Target, a DUF3783 domain-containing protein from unclassified Bacteroides: MKEVLLYNLNNEKGKRIREVCASLSVSCRDITPADYLETIGALAGIVGYPRRHTPAGPAFGEEMMIFCDFNSDDIYNFLSRSKAAGIAPVHLKAALTPHNVQWNSLQIREELLKEHAAMNGGSAK

Starting design, a 65-residue minibinder: NSIESMLDIFDDDELLLLYQIFSVNSGTKEEARKLVKALEERAEKEDNEVYQKVAEKIKEKYGID

Predicted complex (target, then binder):
């Protein structure tokens, strides 16, 4: 099932993003610190990745999105509609992959921050 | 959706997302060659290292010289 996991977007910007998801018939939901230590596979409801009922993970400030079961056309459609609607970019974006399905939200965030630092010549900000 | 259309809207962090998605969707070697060509042409034109880095990752995955 195509779904977008939303982090730190329980606000007006997130409402706009959820409207884009609805226009594309894509599910979306907000992930809170209570779920940060669950695997992304568990959060996405993938067979073989049961919820482990982990304790809450530490909160973080960055907006983030994780695209589950998206192909390249799905990403293009989502991004083009978001940009057309004037929604400011969410800089931490990842696709769920066989490599990261066992990761939790904090591990995804760390990897994205590392990739952003490397891409920008070592300056994330 | 053409490769050029995707590249026209993607910023640097979205180029990394493009690689992740392409890898998941098991694109063909032919599709990978087209994407690499487009990325390398933009890397040269725009002097943007991210295009070249993404192109190299795809070349490694699909065995493209």
């Amino acid at each position: 099932m195509k779904e977008v996991l939303l982090y730190n977007l329980n606000n007006e910007k997130g409402k706009r993003i959820r409207e884009v998801c609805a226009s594309l018939s894509v599910s979306c939901r907000d992930i809170t610190p209570a779920d940060y230590l669950e695997t992304i596979g568990a959060l996405a409801g993938i067979v073989g990745y049961p919820r482990r009922h982990t304790p809450a993970g530490p909160a973080f400030g960055e907006e983030m999105m994780i695209f589950c079961d998206f192909n390249s056309d799905d990403i293009y459609n989502f991004l083009s509609r978001s940009k057309a609607a004037g929604i400011a970019p969410v800089h931490l974006k990842a696709a769920l992959t066989p490599h990261n399905v066992q990761w939790n939200s904090l591990q995804i965030r760390e990897e994205l921050l590392k990739e952003h630092a490397a891409m920008n010549g070592g300056s994330a900000k | 959706n053409s490769i050029e259309s995707m590249l026209d809207i993607f910023d640097d962090d979205e180029l990394l997302l493009l690689y992740q998605i392409f890898s998941v969707n098991s694109g063909t070697k032919e599709e990978a060659r087209k994407l690499v060509k487009a990325l390398e042409e933009r890397a040269e034109k725009e002097d943007n290292e991210v295009y070249q880095k993404v192109a190299e990752k795809i070349k490694e995955k699909y065995g493209i010289d």

The site on the target combines a helix running from S72 to K83, a strand at K93 to A95 with its flanking loops, and a helical stretch around H116 and M119. Every residue numbered above 65 here is the target's, and the rest are the binder's. All structures and binding outcomes below are predictions, with no measured affinities behind them.

## Candidate 1: I9F

I9F, in the binder's first helix, is predicted to be damaging. It replaces a branched aliphatic side chain with a larger aromatic ring. Neither the starting design nor this candidate can be placed reliably on the target, so contacts cannot explain the loss.

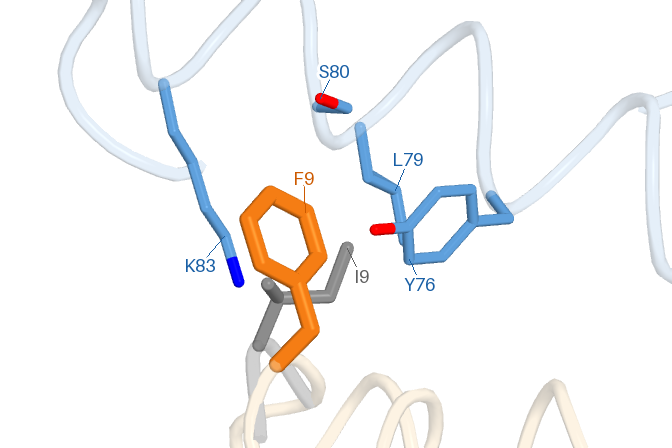
I9F near target Y76, L79, S80 and K83, with the old side chain in gray, the new one in orange and target residues in blue. The close-ups each come from a single predicted structure, whose polar contacts are dashed; a bond that most other predictions lack is treated as absent in the text.

## Candidate 2: V24I

V24I, in the second helix, is tolerated in the calculation. The extra methylene group preserves the residue's branched, hydrophobic character and leaves the binding mode just as uncertain. The starting design remains the best design so far.

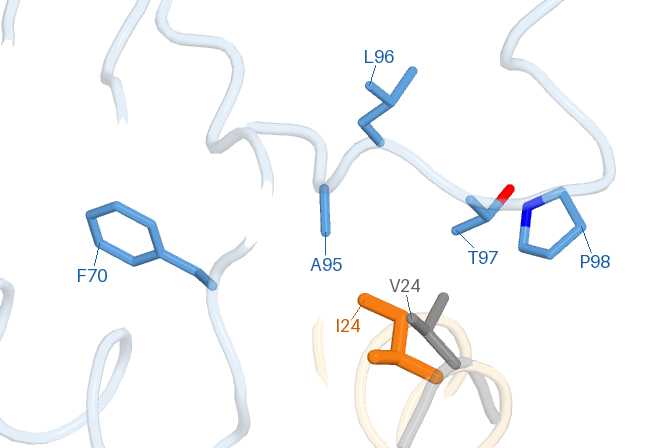
V24I with target F70, A95, L96, T97 and P98.

## Candidate 3: L17Y

With L17Y, also in the second helix, predicted binding is essentially unchanged. Tyrosine adds a ring and a hydroxyl group, but neither version has a dependable pose, so the tie says little about what this position needs.

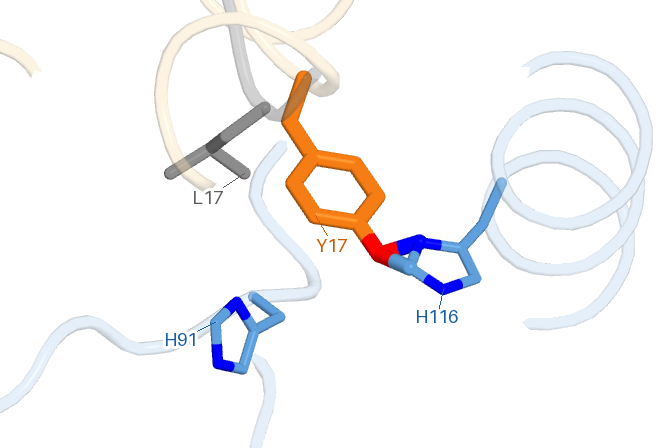
L17Y with target H91 and H116, the old binder superimposed on the new pose.

## Candidate 4: E14R

The charge reversal E14R underperforms in silico. A long, positive side chain replaces an acid early in the second helix. Placement on the target is still unresolved, so a dislike of positive charge here is only a hypothesis.

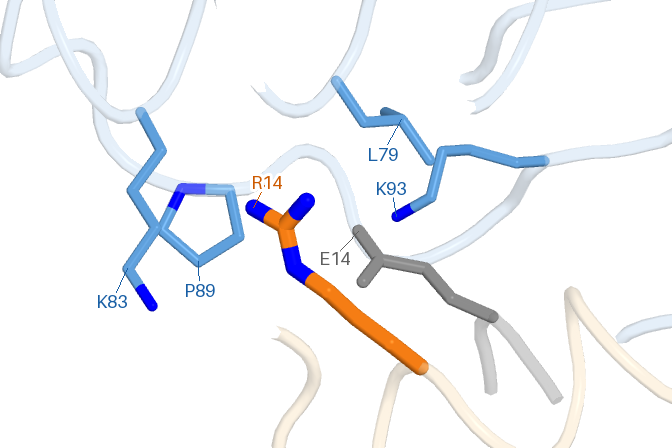
E14R with target L79, K83, P89 and K93.

## Candidate 5: E14D

E14D is predicted to be advantageous and becomes the best design so far. The binder now settles into a well-defined pose, in which D14 rests against target L79 and forms salt bridges with K83 and K93.

Two neighboring lysines would repel arginine, which fits the E14R result. Charge cannot be the whole explanation, since glutamate is also acidic. Aspartate is one methylene shorter and probably holds its carboxylate at a better distance from both lysines. Later candidates carry D14 forward.

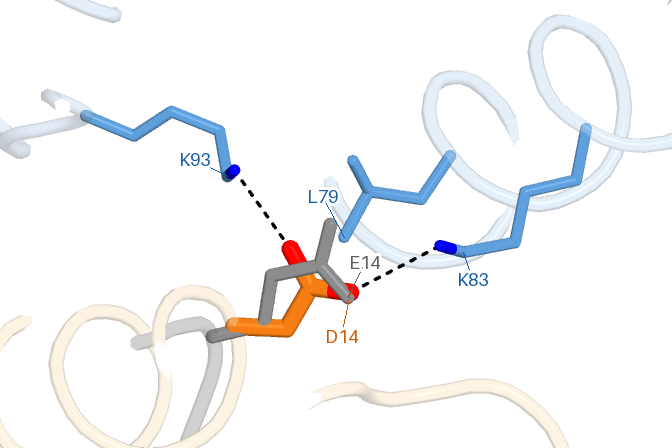
E14D with target L79, K83 and K93.

## Candidate 6: D12Y

D12Y is expected to give a much weaker binder. D12, near the start of the second helix, only grazes target N120, yet with tyrosine the pose becomes unreliable. So faint a contact does not explain so large a loss. The ring may crowd the target, or it may suit the helix's first turn less well than a small polar group.

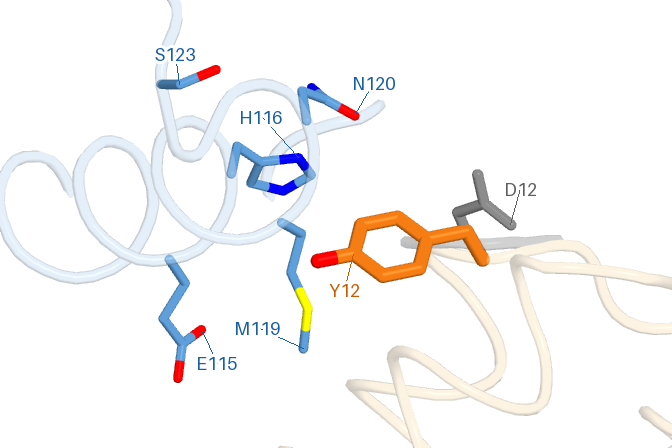
D12Y with target E115, H116, M119, N120 and S123.

## Candidate 7: D13S

The calculation finds D13S roughly neutral, and it is not kept. D13 lies against target H91 and H116 and hydrogen-bonds to both. Serine stays in contact with H91 and makes a hydrogen bond to K93 instead. The new bond may offset those lost, suggesting that this position can do without a charge.

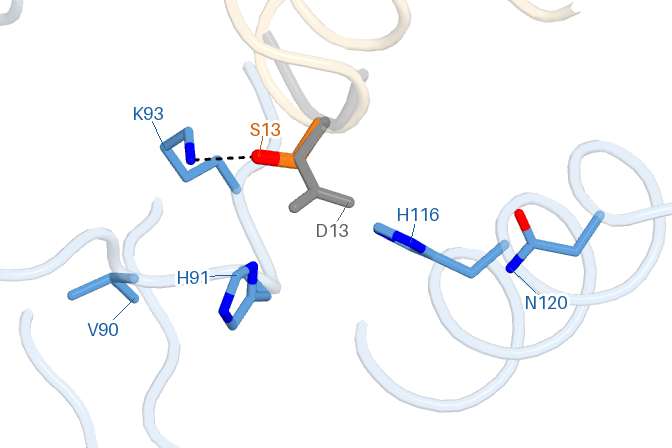
D13S with target H91, K93 and H116.

## Candidate 8: Q20S

Q20S is disfavored by the calculation. From the middle of the second helix, Q20 lies against target A94 and hydrogen-bonds to the backbone of A95. With serine, the binder can no longer be positioned with confidence. Serine is polar, but probably too short to reach that strand.

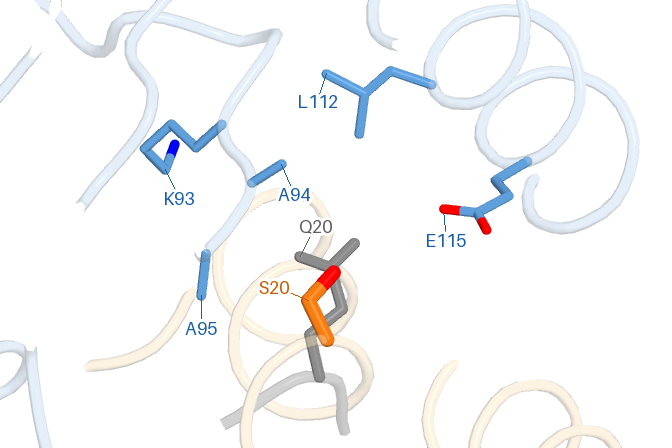
Q20S with target K93, A94 and A95.

## Candidate 9: Q20F

Q20F is likewise predicted to be damaging. The glutamine's contacts with target A94 and A95 give way to an uncertain pose. Phenylalanine has more reach than serine, but its ring is rigid and offers no polar partner to the target backbone. Restoring size alone appears insufficient.

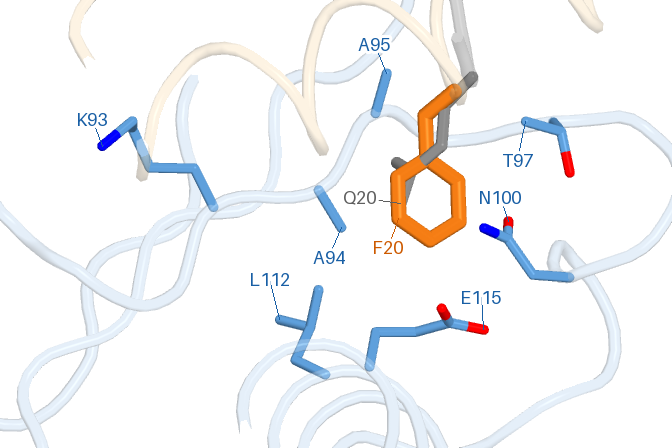
Q20F with target A94, A95, T97 and E115.

## Candidate 10: D12E

D12E makes little difference to predicted binding. Glutamate brushes target N120 just as aspartate does. Elsewhere, binder L16 gains contact with H116, while D11 and D14 lose their salt bridges to K83. These shifts may cancel, and the tie suggests that the K83 bridges are not indispensable. The E14D design remains the best design so far.

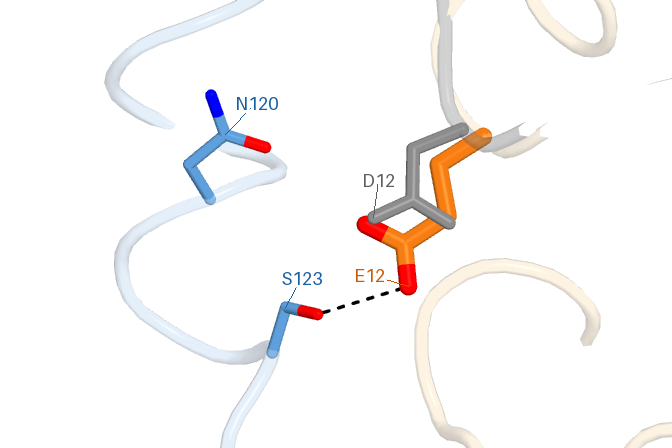
D12E with target N120 and S123.

## Candidate 11: D12S/D14L

The pair D12S/D14L is strongly disfavored by the calculation, and no trustworthy pose remains. D12 has only its faint contact with target N120 to lose, whereas D14 touches L79 and pairs with K83 and K93. Leucine could suit L79 but cannot balance either lysine's charge. That makes D14L the likelier cause, although this candidate cannot separate the two mutations.

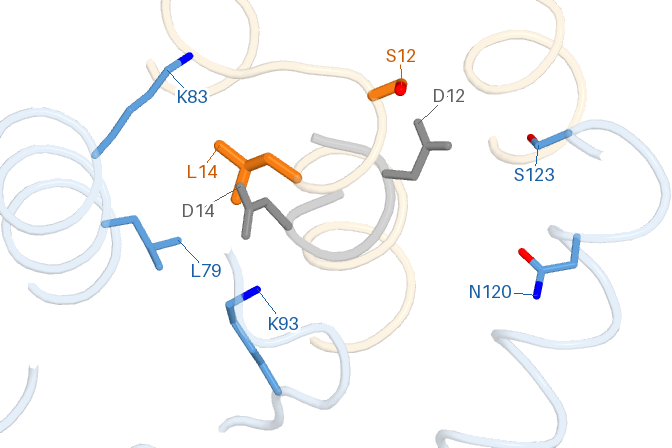
D12S/D14L with target L79, K83, K93 and N120.

## Candidate 12: I9D

I9D is expected to weaken binding. In the best design so far, I9 nestles against Y76, L79 and S80 on the target helix, and with aspartate the pose is in doubt. Placing a carboxylate on this largely nonpolar patch probably costs both hydrophobic contact and hydration. I9F also lost ground, albeit in the starting design, so shape may matter along with hydrophobicity.

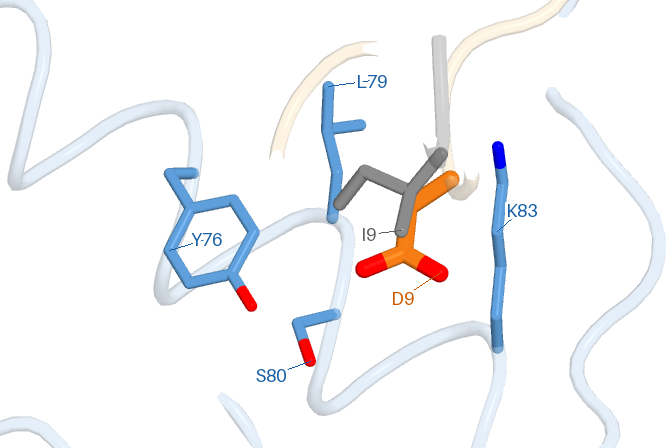
I9D with target Y76, L79, S80 and K83.

## Candidate 13: D13S/D14L

D13S/D14L underperforms badly in silico. The binder loses its defined placement, which included D13's hydrogen bonds to target H91 and H116 and D14's salt bridges to K83 and K93. Because D13S alone is tolerated, the evidence points to D14L, the mutation shared with candidate 11. Removing two adjacent acids together could also add to the penalty.

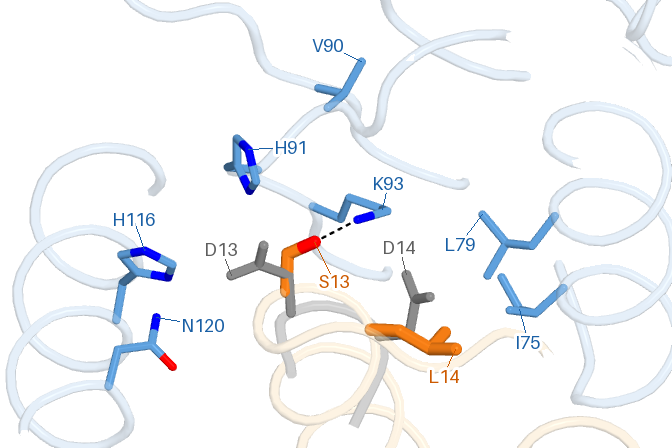
D13S/D14L with target L79, H91, K93 and H116.

## Candidate 14: Q20K

Q20K is predicted to be tolerated, with no gain that would carry it forward. Lysine gives up glutamine's contact with target A94 and its hydrogen bond to the A95 backbone, and forms a salt bridge with E115. Binder D11 also loses its bridge to K83. Taken with serine and phenylalanine, this suggests that position 20 needs a long, flexible side chain with a polar tip, which can find more than one partner.

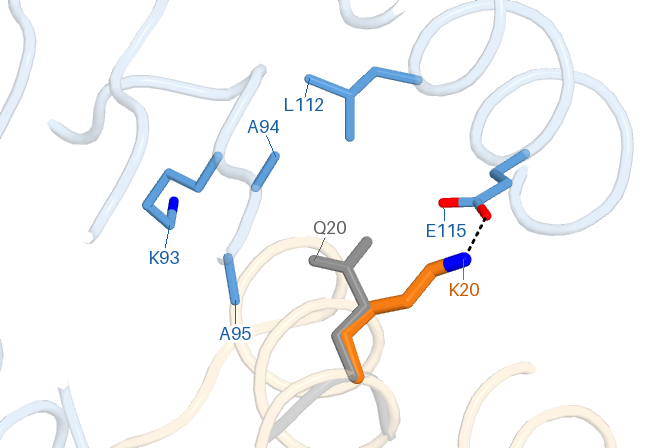
Q20K with target A94, A95 and E115.

## Candidate 15: S5E

S5E, in the first helix, outperforms the best design so far in silico and takes its place. Both serine and glutamate lie against target Y76, and the new interaction appears elsewhere, as a hydrogen bond from binder N1 to target D73. Glutamate favors helices more than serine does, and a negative charge suits a helix's N-terminal end. It may therefore steady this segment and help position N1.

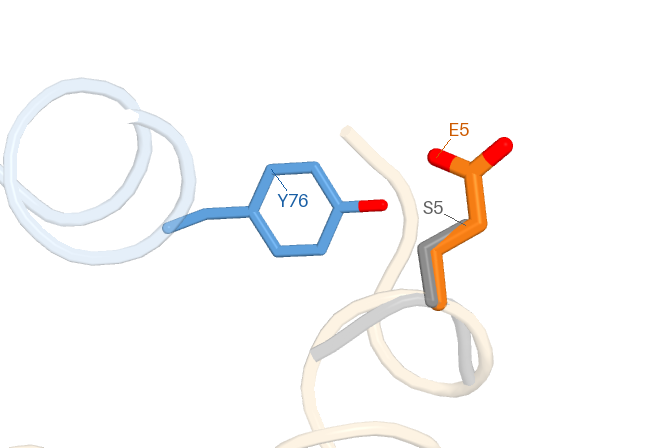
S5E with target Y76.

## Candidate 16: D11N

For D11N, the calculation shows no clear preference, and D11 stays. The residue sits in the loop between the first two helices. In the design carrying S5E it only skims target P89 and K93, and asparagine does the same. Its charge seems to contribute little, consistent with the earlier ties in which its bridge to K83 disappears.

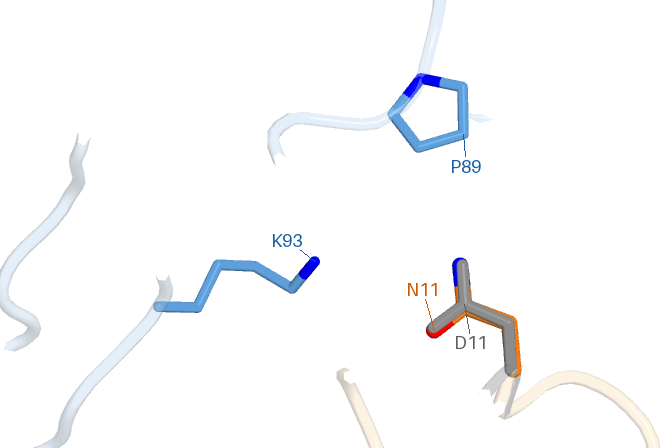
D11N with target P89 and K93.

## Candidate 17: D12N/L18F

D12N/L18F is expected to be a much stronger binder and becomes the best design so far, now carrying E14D and S5E as well. D12 grazes target M119 and N120, while N12 keeps no lasting contact. Further along the second helix, L18 makes no persistent contact, and F18 just reaches target S72.

Binder N25 gains a hydrogen bond to the backbone of target F70. Meanwhile, binder E5 and F10 lose contact with Y76, and I21 with S72. These changes do not readily explain so large a gain. The ring might improve packing within the binder, or removing a charge might ease repulsion in the acidic run from 11 to 14. Neither mutation is tested alone, so the credit belongs to the pair.

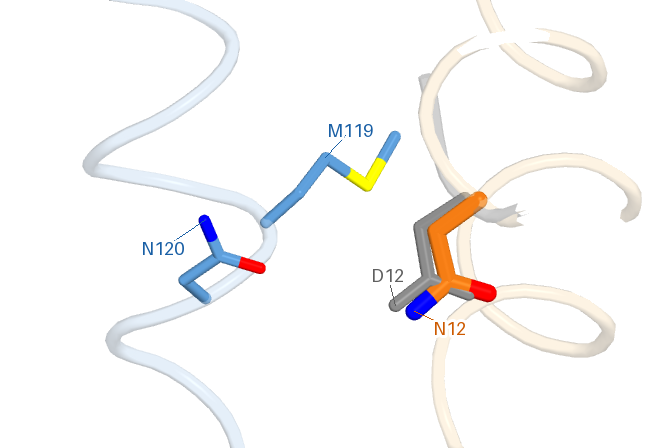
D12N with target M119 and N120.

## Candidate 18: V50A

V50A, in the fourth helix, leaves expected binding about level and is not adopted. Valine makes marginal contact with target M119, whereas the smaller alanine sits against it, perhaps by allowing a closer approach. Binder N12 gains a hydrogen bond to N120, but K53 loses one to the M119 backbone. The result looks like an even trade.

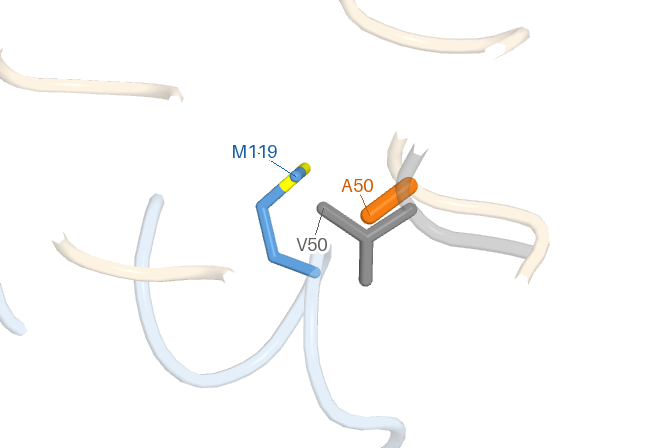
V50A with target M119.

## Candidate 19: F18R

F18R is predicted to be severely damaging. Phenylalanine has only a light contact with target S72, yet arginine leaves the whole pose uncertain. Since leucine also supports a defined pose, position 18 probably needs a hydrophobic side chain, perhaps to hold the binder's helices together. Little contact with the target does not make a residue free to change.

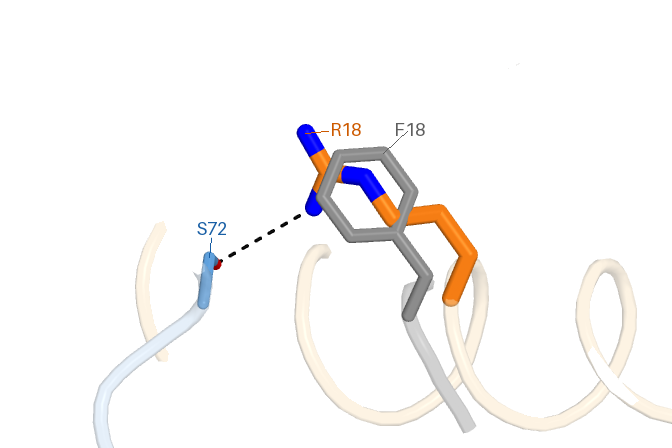
F18R with target S72.

## What this target wants from a binder

The best design overall is candidate 17, S5E/D12N/E14D/L18F. It has a confidently modelled interface and is predicted to bind far more strongly than the starting design.

Final sequence: NSIEEMLDIFDNDDLLLFYQIFSVNSGTKEEARKLVKALEERAEKEDNEVYQKVAEKIKEKYGID

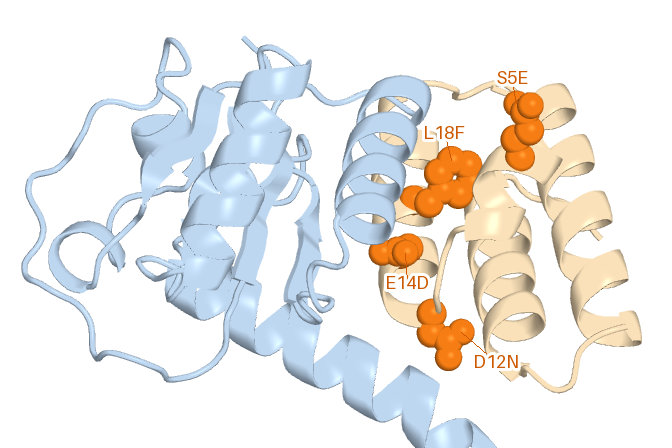
The final complex, with the target in pale blue, the binder in pale orange and side chains that differ from the start as orange spheres.

The predictions favor an interface carried mainly by the binder's second helix. Its best-supported requirement is a short acid at 14, beside target L79, K83 and K93. Position 13 accepts aspartate or serine near H91. Position 20 prefers a long polar side chain, either glutamine reaching the A95 backbone or lysine reaching E115.

Nonpolar contacts surround these polar ones in the final model. Binder L17 meets target F67, I75 and the K93 to A95 strand, I21 meets F70, N71 and I75, V24 meets T97, and L16 meets H116 and M119. From the first helix and the following loop, M6, I9 and F10 cover the target helix around Y76 and L79. At the edges, N1 hydrogen-bonds to D73, N25 to the F70 backbone, and K53 to the backbone of A118 and M119, with K57 also against M119. Most of these positions are never varied, or only before a pose is defined, so their preferences are less certain.

The calculations also favor isoleucine at 9, glutamate at 5, and asparagine at 12 together with phenylalanine at 18, although the last three hardly touch the final site. They argue against phenylalanine or aspartate at 9, tyrosine at 12, arginine and probably leucine at 14, arginine at 18, and serine or phenylalanine at 20.